# Side-chain changes in a minibinder against 6-carboxy-5,6,7,8-tetrahydropterin synthase

Target, bacterial 6-carboxy-5,6,7,8-tetrahydropterin synthase: MEIYKDFSFDSAHFLPHVPEGHKCKNMHGHTYRLRVFVKGERHPHLGWIMDFKELKDIINPLIDQLDHKLINDIKGLENPTAENITVWIWDNIKPLLSNLSKIELYETPTTGVIYNGE

Starting minibinder, 68 residues: SEKKFLSLVELMRKMPKENGNDPDTVGFFYRLLKKTHIDKLPKGLEYDPDDNLDELYEFFQKLIKKYQ

Predicted starting complex, target first:
Amino acid sequence: MEIYKDFSFDSAHFLPHVPEGHKCKNMHGHTYRLRVFVKGERHPHLGWIMDFKELKDIINPLIDQLDHKLINDIKGLENPTAENITVWIWDNIKPLLSNLSKIELYETPTTGVIYNGE
Amino acid sequence: SEKKFLSLVELMRKMPKENGNDPDTVGFFYRLLKKTHIDKLPKGLEYDPDDNLDELYEFFQKLIKKYQ
Repeated sequence: MEIYKDFSFDSAHFLPHVPEGHKCKNMHGHTYRLRVFVKGERHPHLGWIMDFKELKDIINPLIDQLDHKLINDIKGLENPTAENITVWIWDNIKPLLSNLSKIELYETPTTGVIYNGE
Repeated sequence: SEKKFLSLVELMRKMPKENGNDPDTVGFFYRLLKKTHIDKLPKGLEYDPDDNLDELYEFFQKLIKKYQ
């Protein structure tokens, strides 16, 4: 059984390695949506896999590092494609959340990345 | 919050100096102000990607200067 919680952050970025004249080479921004999945068994007494407040409290500090920021200024995100941002987010959450099973990062309402650590 | 607003102004300061009135860049800052800091946005100042964006761009420059 998996549970999830959604998060949002507004960030600017540019893609330094795209060809000259590509519009993504210029600074632009998105409202990103992040879905974080936790896999486990229901507690036999409490009936949940984990407290959603605990999940929120683990993830919110990472959201604060991204929100209202130029993502290119973050160490390890100098080339901040949606894929690279997703892997970076995973690598920062996984040590804090051993039962993290999947994340989804949406750059627009219709485009996103799905990642499970593979 | 005032901390988030100051972070937004710092992000505005990073706008490209050349072609700084680009619709995508101006549009992002307009939407973010309207979403989270609407009290900072002058009434009647709207975003239209097909219109002249110099008024919005100049407003952003005034914010940058005001909160140095």

The site on the target spans strand residues D10 to A12 and H28 to T31, loop residues M27 and D67 to L70, and the helical residues D64 and D73.

On binder helix 1, L11 sits among target A12, M27, H68, K69 and L70. It is flanked by K4, which pairs with target D64 and D67, and K14, which pairs with target D73. Binder helix 2 sets F28, L32 and K35 around target D10. All structures and binding effects here are computed rather than measured, and they may be mistaken.

## 1. L32F

L32F is predicted to bind much worse than the starting design. Binder L32, on helix 2, rests against target D10 and H68, whereas the variant has no reliable placement on the target. The rigid aromatic ring may be too bulky for this space.

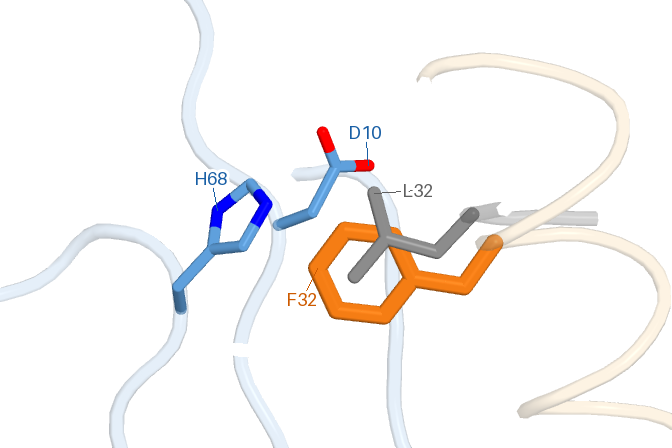
L32F beside target D10 and H68, with the old side chain gray, the new one orange and target residues blue. Here and below, any dashes link polar atoms that lie close in one sampled model; the description keeps to bonds found in a majority of the models.

## 2. L8R, D24E and F28K

Together, L8R, D24E and F28K have a strongly negative predicted effect. In the current lead, binder L8 and D24 only graze the target, while F28 lies against target D10, S11 and G29. The variant yields no dependable bound structure. Trading that ring for a charge is a plausible cause, though the three changes cannot be separated.

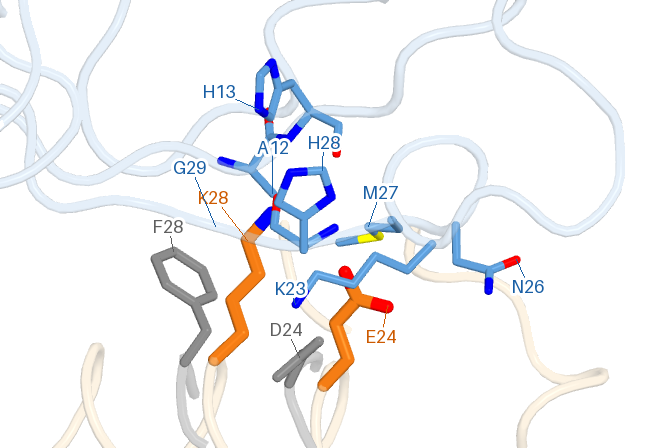
F28K and D24E, laid onto the earlier design's pose, near target A12, K23, M27, H28 and G29.

## 3. K14G, R31M and H37Y

The variant with K14G, R31M and H37Y is predicted to bind about as well as the current lead and is not kept. Glycine at binder position 14 gives up the packing on target L70 and the salt bridge to D73. Binder Y37, in a loop, gains a hydrogen bond to target H68, and position 31 has no lasting contact either way. The gain may offset the loss.

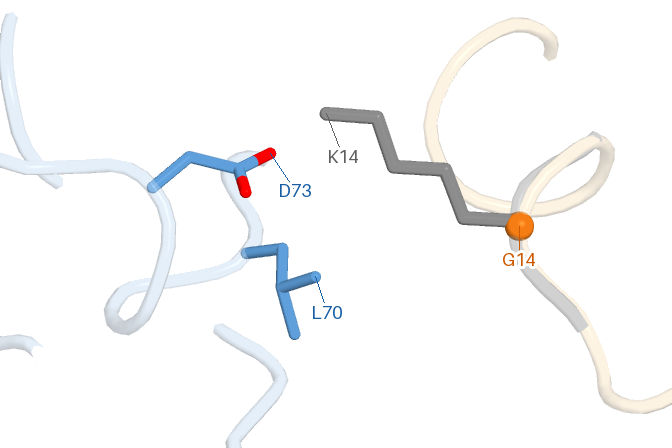
K14G with target L70 and D73.

## 4. L32M

The predicted effect of L32M is neutral, so leucine stays. Methionine touches the same target residues, D10 and H68, although binder F28 loses its contact with D10. A flexible hydrophobic chain of similar size seems an adequate substitute.

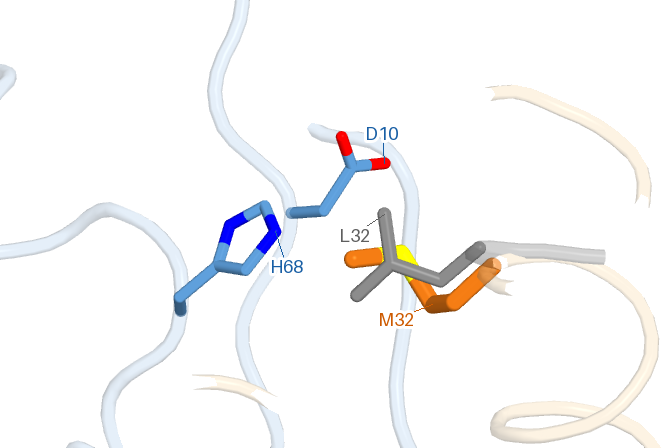
L32M with target D10 and H68.

## 5. F28Q

F28Q is predicted to bind far worse. The binder's phenylalanine covers target D10, S11 and G29, and with glutamine no convincing complex forms. This single change suggests that the strand surface favors a broad nonpolar face over a flexible polar amide.

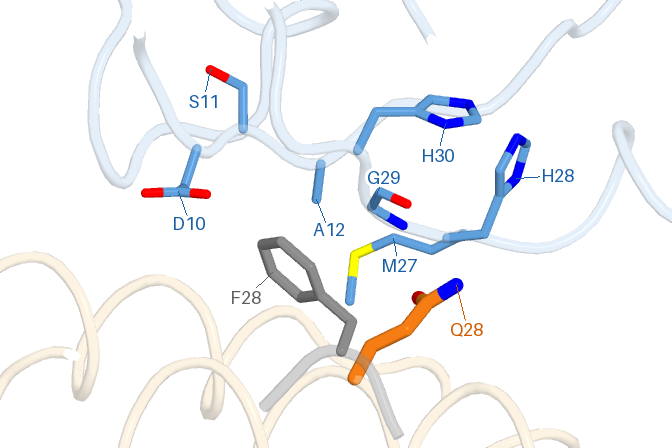
F28Q with target D10 to A12 and M27 to H30.

## 6. L32G

For L32G, the predicted effect is strongly negative. Glycine removes the side chain that meets target D10 and H68, and the binder's placement becomes uncertain. Lost packing could explain this, as could glycine's tendency to loosen a helix.

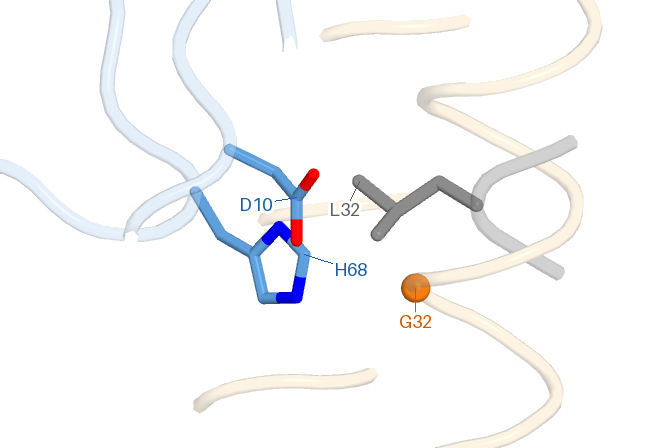
L32G with target D10 and H68.

## 7. S7Y and H37N

With S7Y and H37N, the variant is predicted to bind much worse. Binder S7, on helix 1, lightly touches target H68 and K69, and binder H37 brushes H68. No trustworthy pose remains to inspect. Tyrosine may crowd the target loop, but H37N could also contribute.

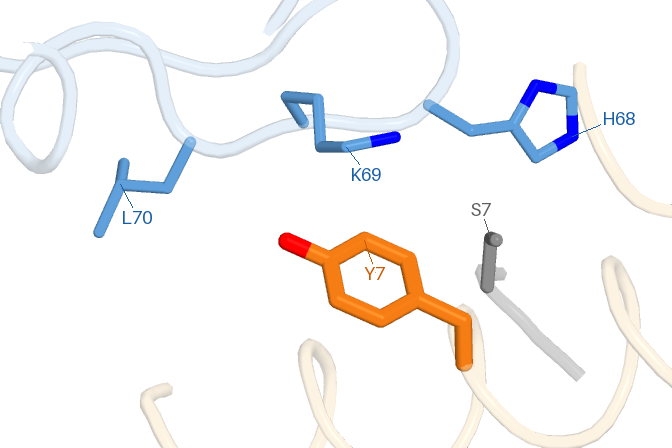
S7Y with target H68, K69 and L70.

## 8. F28D and K35L

F28D with K35L has a large negative predicted effect. The pair removes both the ring over the target strands and the salt bridge from binder K35 to target D10, leaving no well-defined complex. The new aspartate may also repel D10. The cost of K35L alone is unknown.

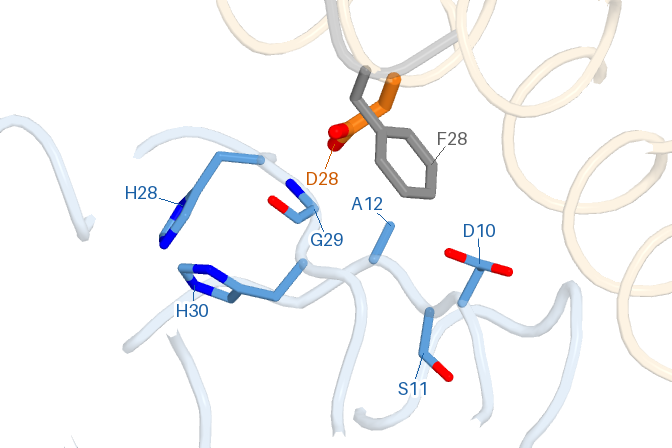
F28D, laid onto the earlier design's pose, with target D10 to A12 and H28 to H30.

## 9. K14V

K14V is predicted to bind worse. Binder K14 lies along target L70 and pairs with D73, while the valine variant cannot be placed reliably. Variant 3 loses the same contacts at no net predicted cost, so either its other changes compensate or valine brings a problem of its own, perhaps its branched shape.

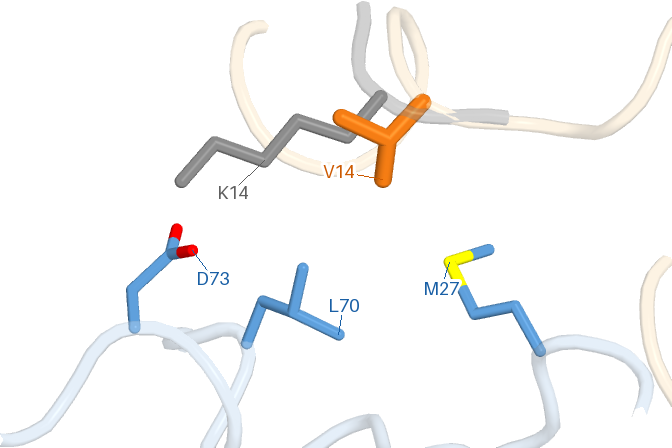
K14V with target M27, L70 and D73.

## 10. F28Y and L32V

The predicted effect of F28Y with L32V is negative. Binder Y28 keeps the ring's contacts, reaches target A12 and adds a hydrogen bond to the backbone of D10. Binder V32 still meets target D10 and H68, but L11 loses its hold on H68. That loss may matter, though the contacts do not clearly explain the result.

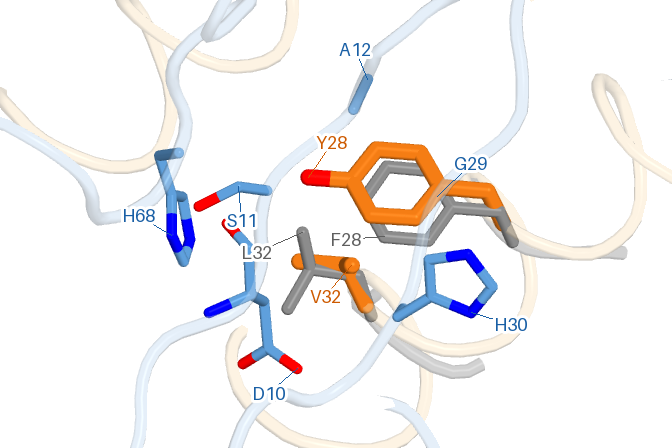
F28Y and L32V with target D10 to A12, G29, H30 and H68.

## 11. L11M, F28Y and L32K

Combining L11M, F28Y and L32K gives a variant predicted to bind far worse. All three alter hydrophobic binder residues at the interface, including L11 against the target's H68 to L70 loop, and no reliable bound arrangement emerges. Burying a charge at position 32 may be costly, but no single change can be blamed.

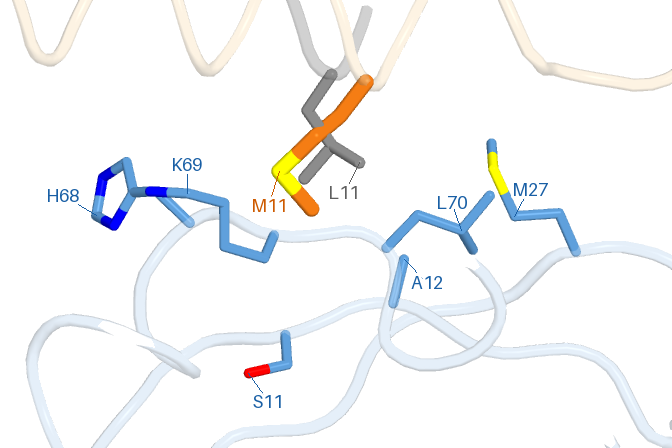
L11M with target S11, A12, M27 and H68 to L70.

## 12. L32V and D51K

L32V with D51K is predicted to bind better, and this variant becomes the current lead. The shorter V32 keeps target D10 but no longer reaches H68, while binder F28 gains contact with target H30. Binder position 51, in a loop, has no steady contact before or after.

Valine may let helix 2 settle differently, and D51K may improve the binder's overall charge for an acidic site. Neither change is tested alone.

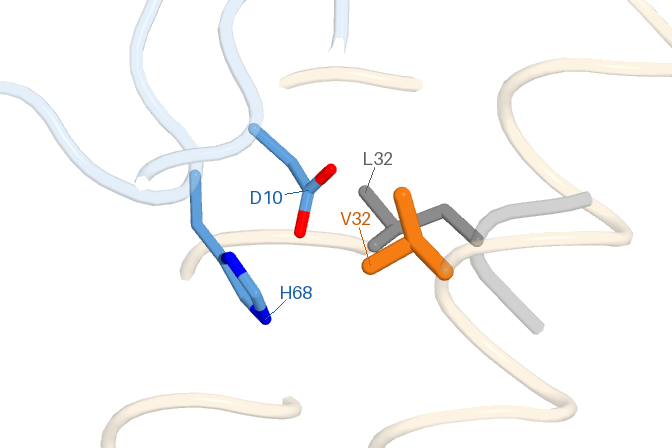
L32V with target D10 and H68.

## 13. S7T, F28I and K35G

Against the new lead, S7T, F28I and K35G have a strongly negative predicted effect. In the lead, binder F28 covers target D10, S11, G29 and H30, K35 pairs with D10, and S7 skims H68 and K69. The variant has no dependable pose. Isoleucine may be a poor replacement for a flat ring, but the lost salt bridge and a glycine in helix 2 are also candidates.

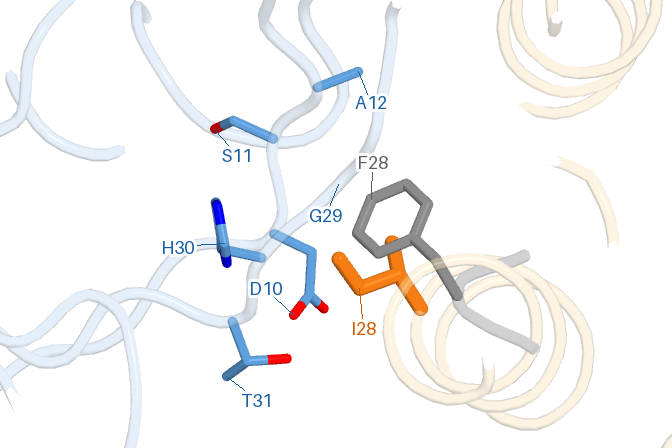
F28I with target D10 to A12 and G29 to T31.

## 14. Y47F

Y47F leaves predicted binding essentially unchanged, and the lead stays as it is. This binder loop position makes no steady target contact with either ring, which is consistent with the hydroxyl being dispensable.

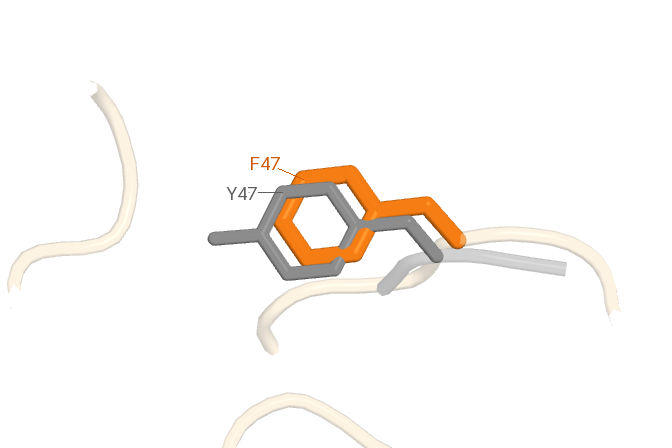
Y47F, with no target residue close enough to draw.

## 15. L11F

L11F is predicted to bind much worse. In the current lead, binder L11 contacts target A12, H68, K69 and L70. Phenylalanine keeps A12 and H68 but trades K69 and L70 for D10 and S11. Binder K14 loses both target L70 and D73, and F28 loses target S11.

New contacts from binder S7 to target H68 and from binder M15 to target H28 do not make up the difference. The larger ring probably shifts helix 1 away from the L70 side of the site.

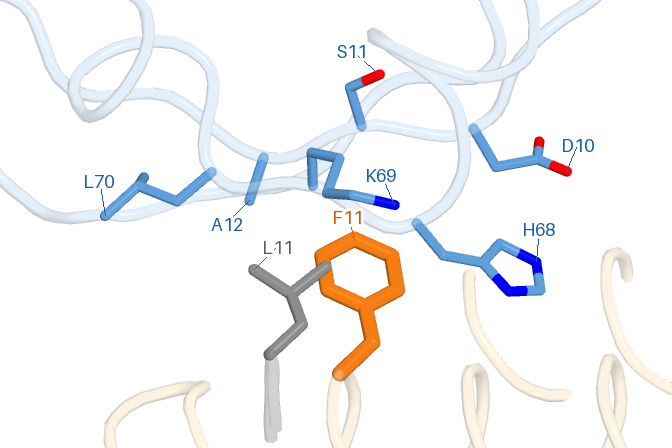
L11F with target D10 to A12 and H68 to L70.

## 16. F28T and R31E

For F28T with R31E, the predicted effect is negative and large. Binder F28 spans the target strands and R31 just reaches target T31, whereas the variant has no credible placement. Threonine probably covers too little surface, and glutamate may add unfavorable charge near an acidic site.

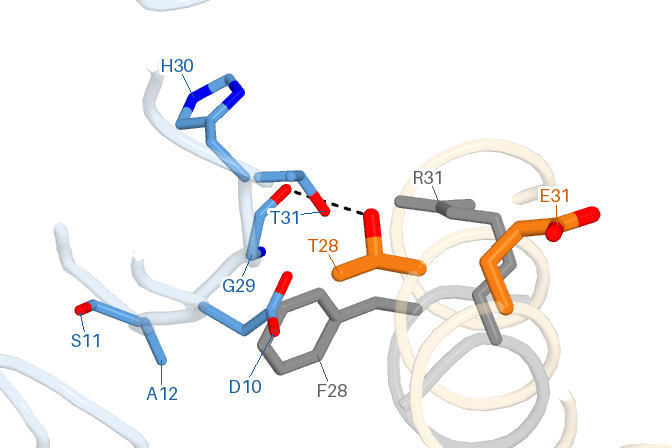
F28T and R31E with target D10 to A12 and G29 to T31.

## 17. P16F, Y47F and L56V

The variant carrying P16F, Y47F and L56V is predicted to bind better, and all three changes are carried forward. None of these binder positions steadily touches the target in either the lead or the variant. Elsewhere, binder S7 gains hydrogen bonds to target K69 and the H68 backbone, and the backbone of binder K4 gains one to H68. Binder K14, F28 and H37 lose contacts with target L70, S11 and H68, respectively.

The effect appears indirect. Removing a proline may let helix 1 sit differently, but L56V on helix 3 could also matter. Y47F alone is neutral in variant 14.

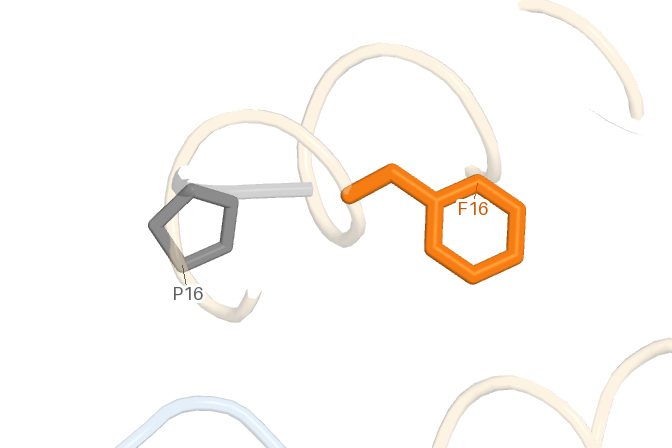
P16F, with the old binder laid onto the new pose and no target residue close enough to draw.

## 18. F29L

F29L has a positive predicted effect and joins the current lead. Binder F29, on helix 2, touches target M27 in the starting design, but at this stage neither it nor leucine makes a steady contact. Binder K14 regains target L70, while L11 loses target A12. The smaller side chain may adjust how the binder's helices pack, though the contacts leave the cause open.

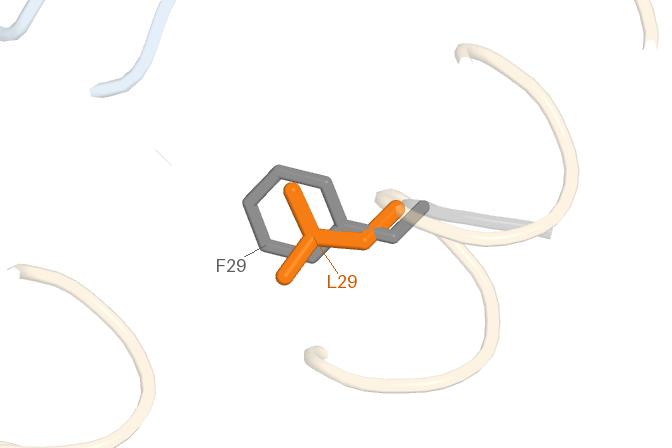
F29L, with no target residue near enough to show.

## 19. F28R

F28R is predicted to bind far worse and is not kept. Arginine retains the packing on target G29 and H30 and forms hydrogen bonds to T31 and the G29 backbone, but it gives up D10. Binder S7 also loses its hydrogen bonds to target H68 and K69. The new polar contacts seem a poor exchange for the ring's fit.

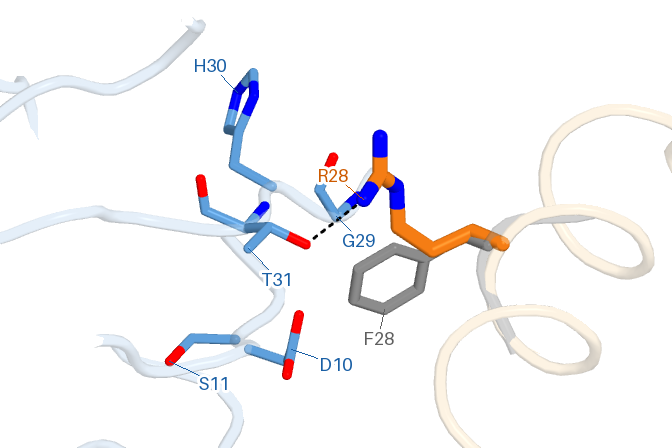
F28R with target D10, S11 and G29 to T31.

## The final design and what the target favors

The best design is variant 18, which carries P16F, F29L, L32V, Y47F, D51K and L56V. It is predicted to bind far better than the start, with a confidently modelled interface.

Final sequence: SEKKFLSLVELMRKMFKENGNDPDTVGFLYRVLKKTHIDKLPKGLEFDPDKNLDEVYEFFQKLIKKYQ

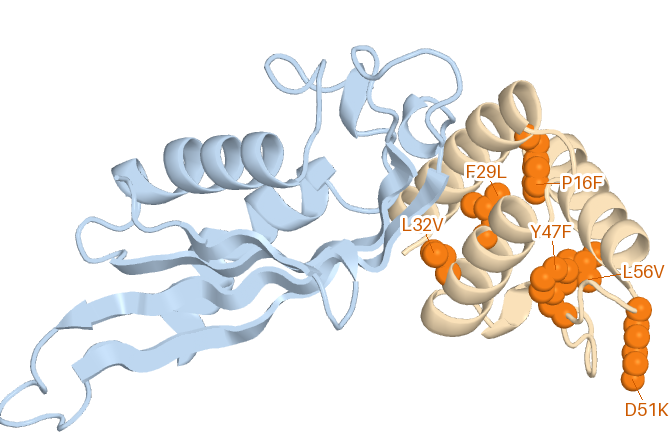
The final complex, with the target pale blue, the binder pale orange and side chains that differ from the start as orange spheres.

On binder helix 2, the predictions favor phenylalanine at position 28, over target D10, G29 and H30. Every variant replacing it is predicted to bind worse, though only glutamine and arginine are tested alone. Position 32 suits a moderate, nonaromatic hydrophobic side chain: leucine, methionine or, alongside D51K, valine.

On helix 1, they favor leucine over phenylalanine at position 11, against target H68 to L70. Binder S7 supplies a small hydrogen-bonding group for that loop, and L8 leans on target H68. Binder M15, E18 and N19 contact target M27 but are never varied.

Lysines complement the target's acids: binder K4 pairs with D64 and D67, K14 with D73, and K35 with D10. Of these, only K14 is changed alone.

The predictions argue against aromatic bulk at positions 11 and 32, glycine at 32, valine at 14, and polar or charged replacements at 28. They favor keeping the central contacts while varying residues away from the interface, since every improved variant includes a change at a position with no steady target contact.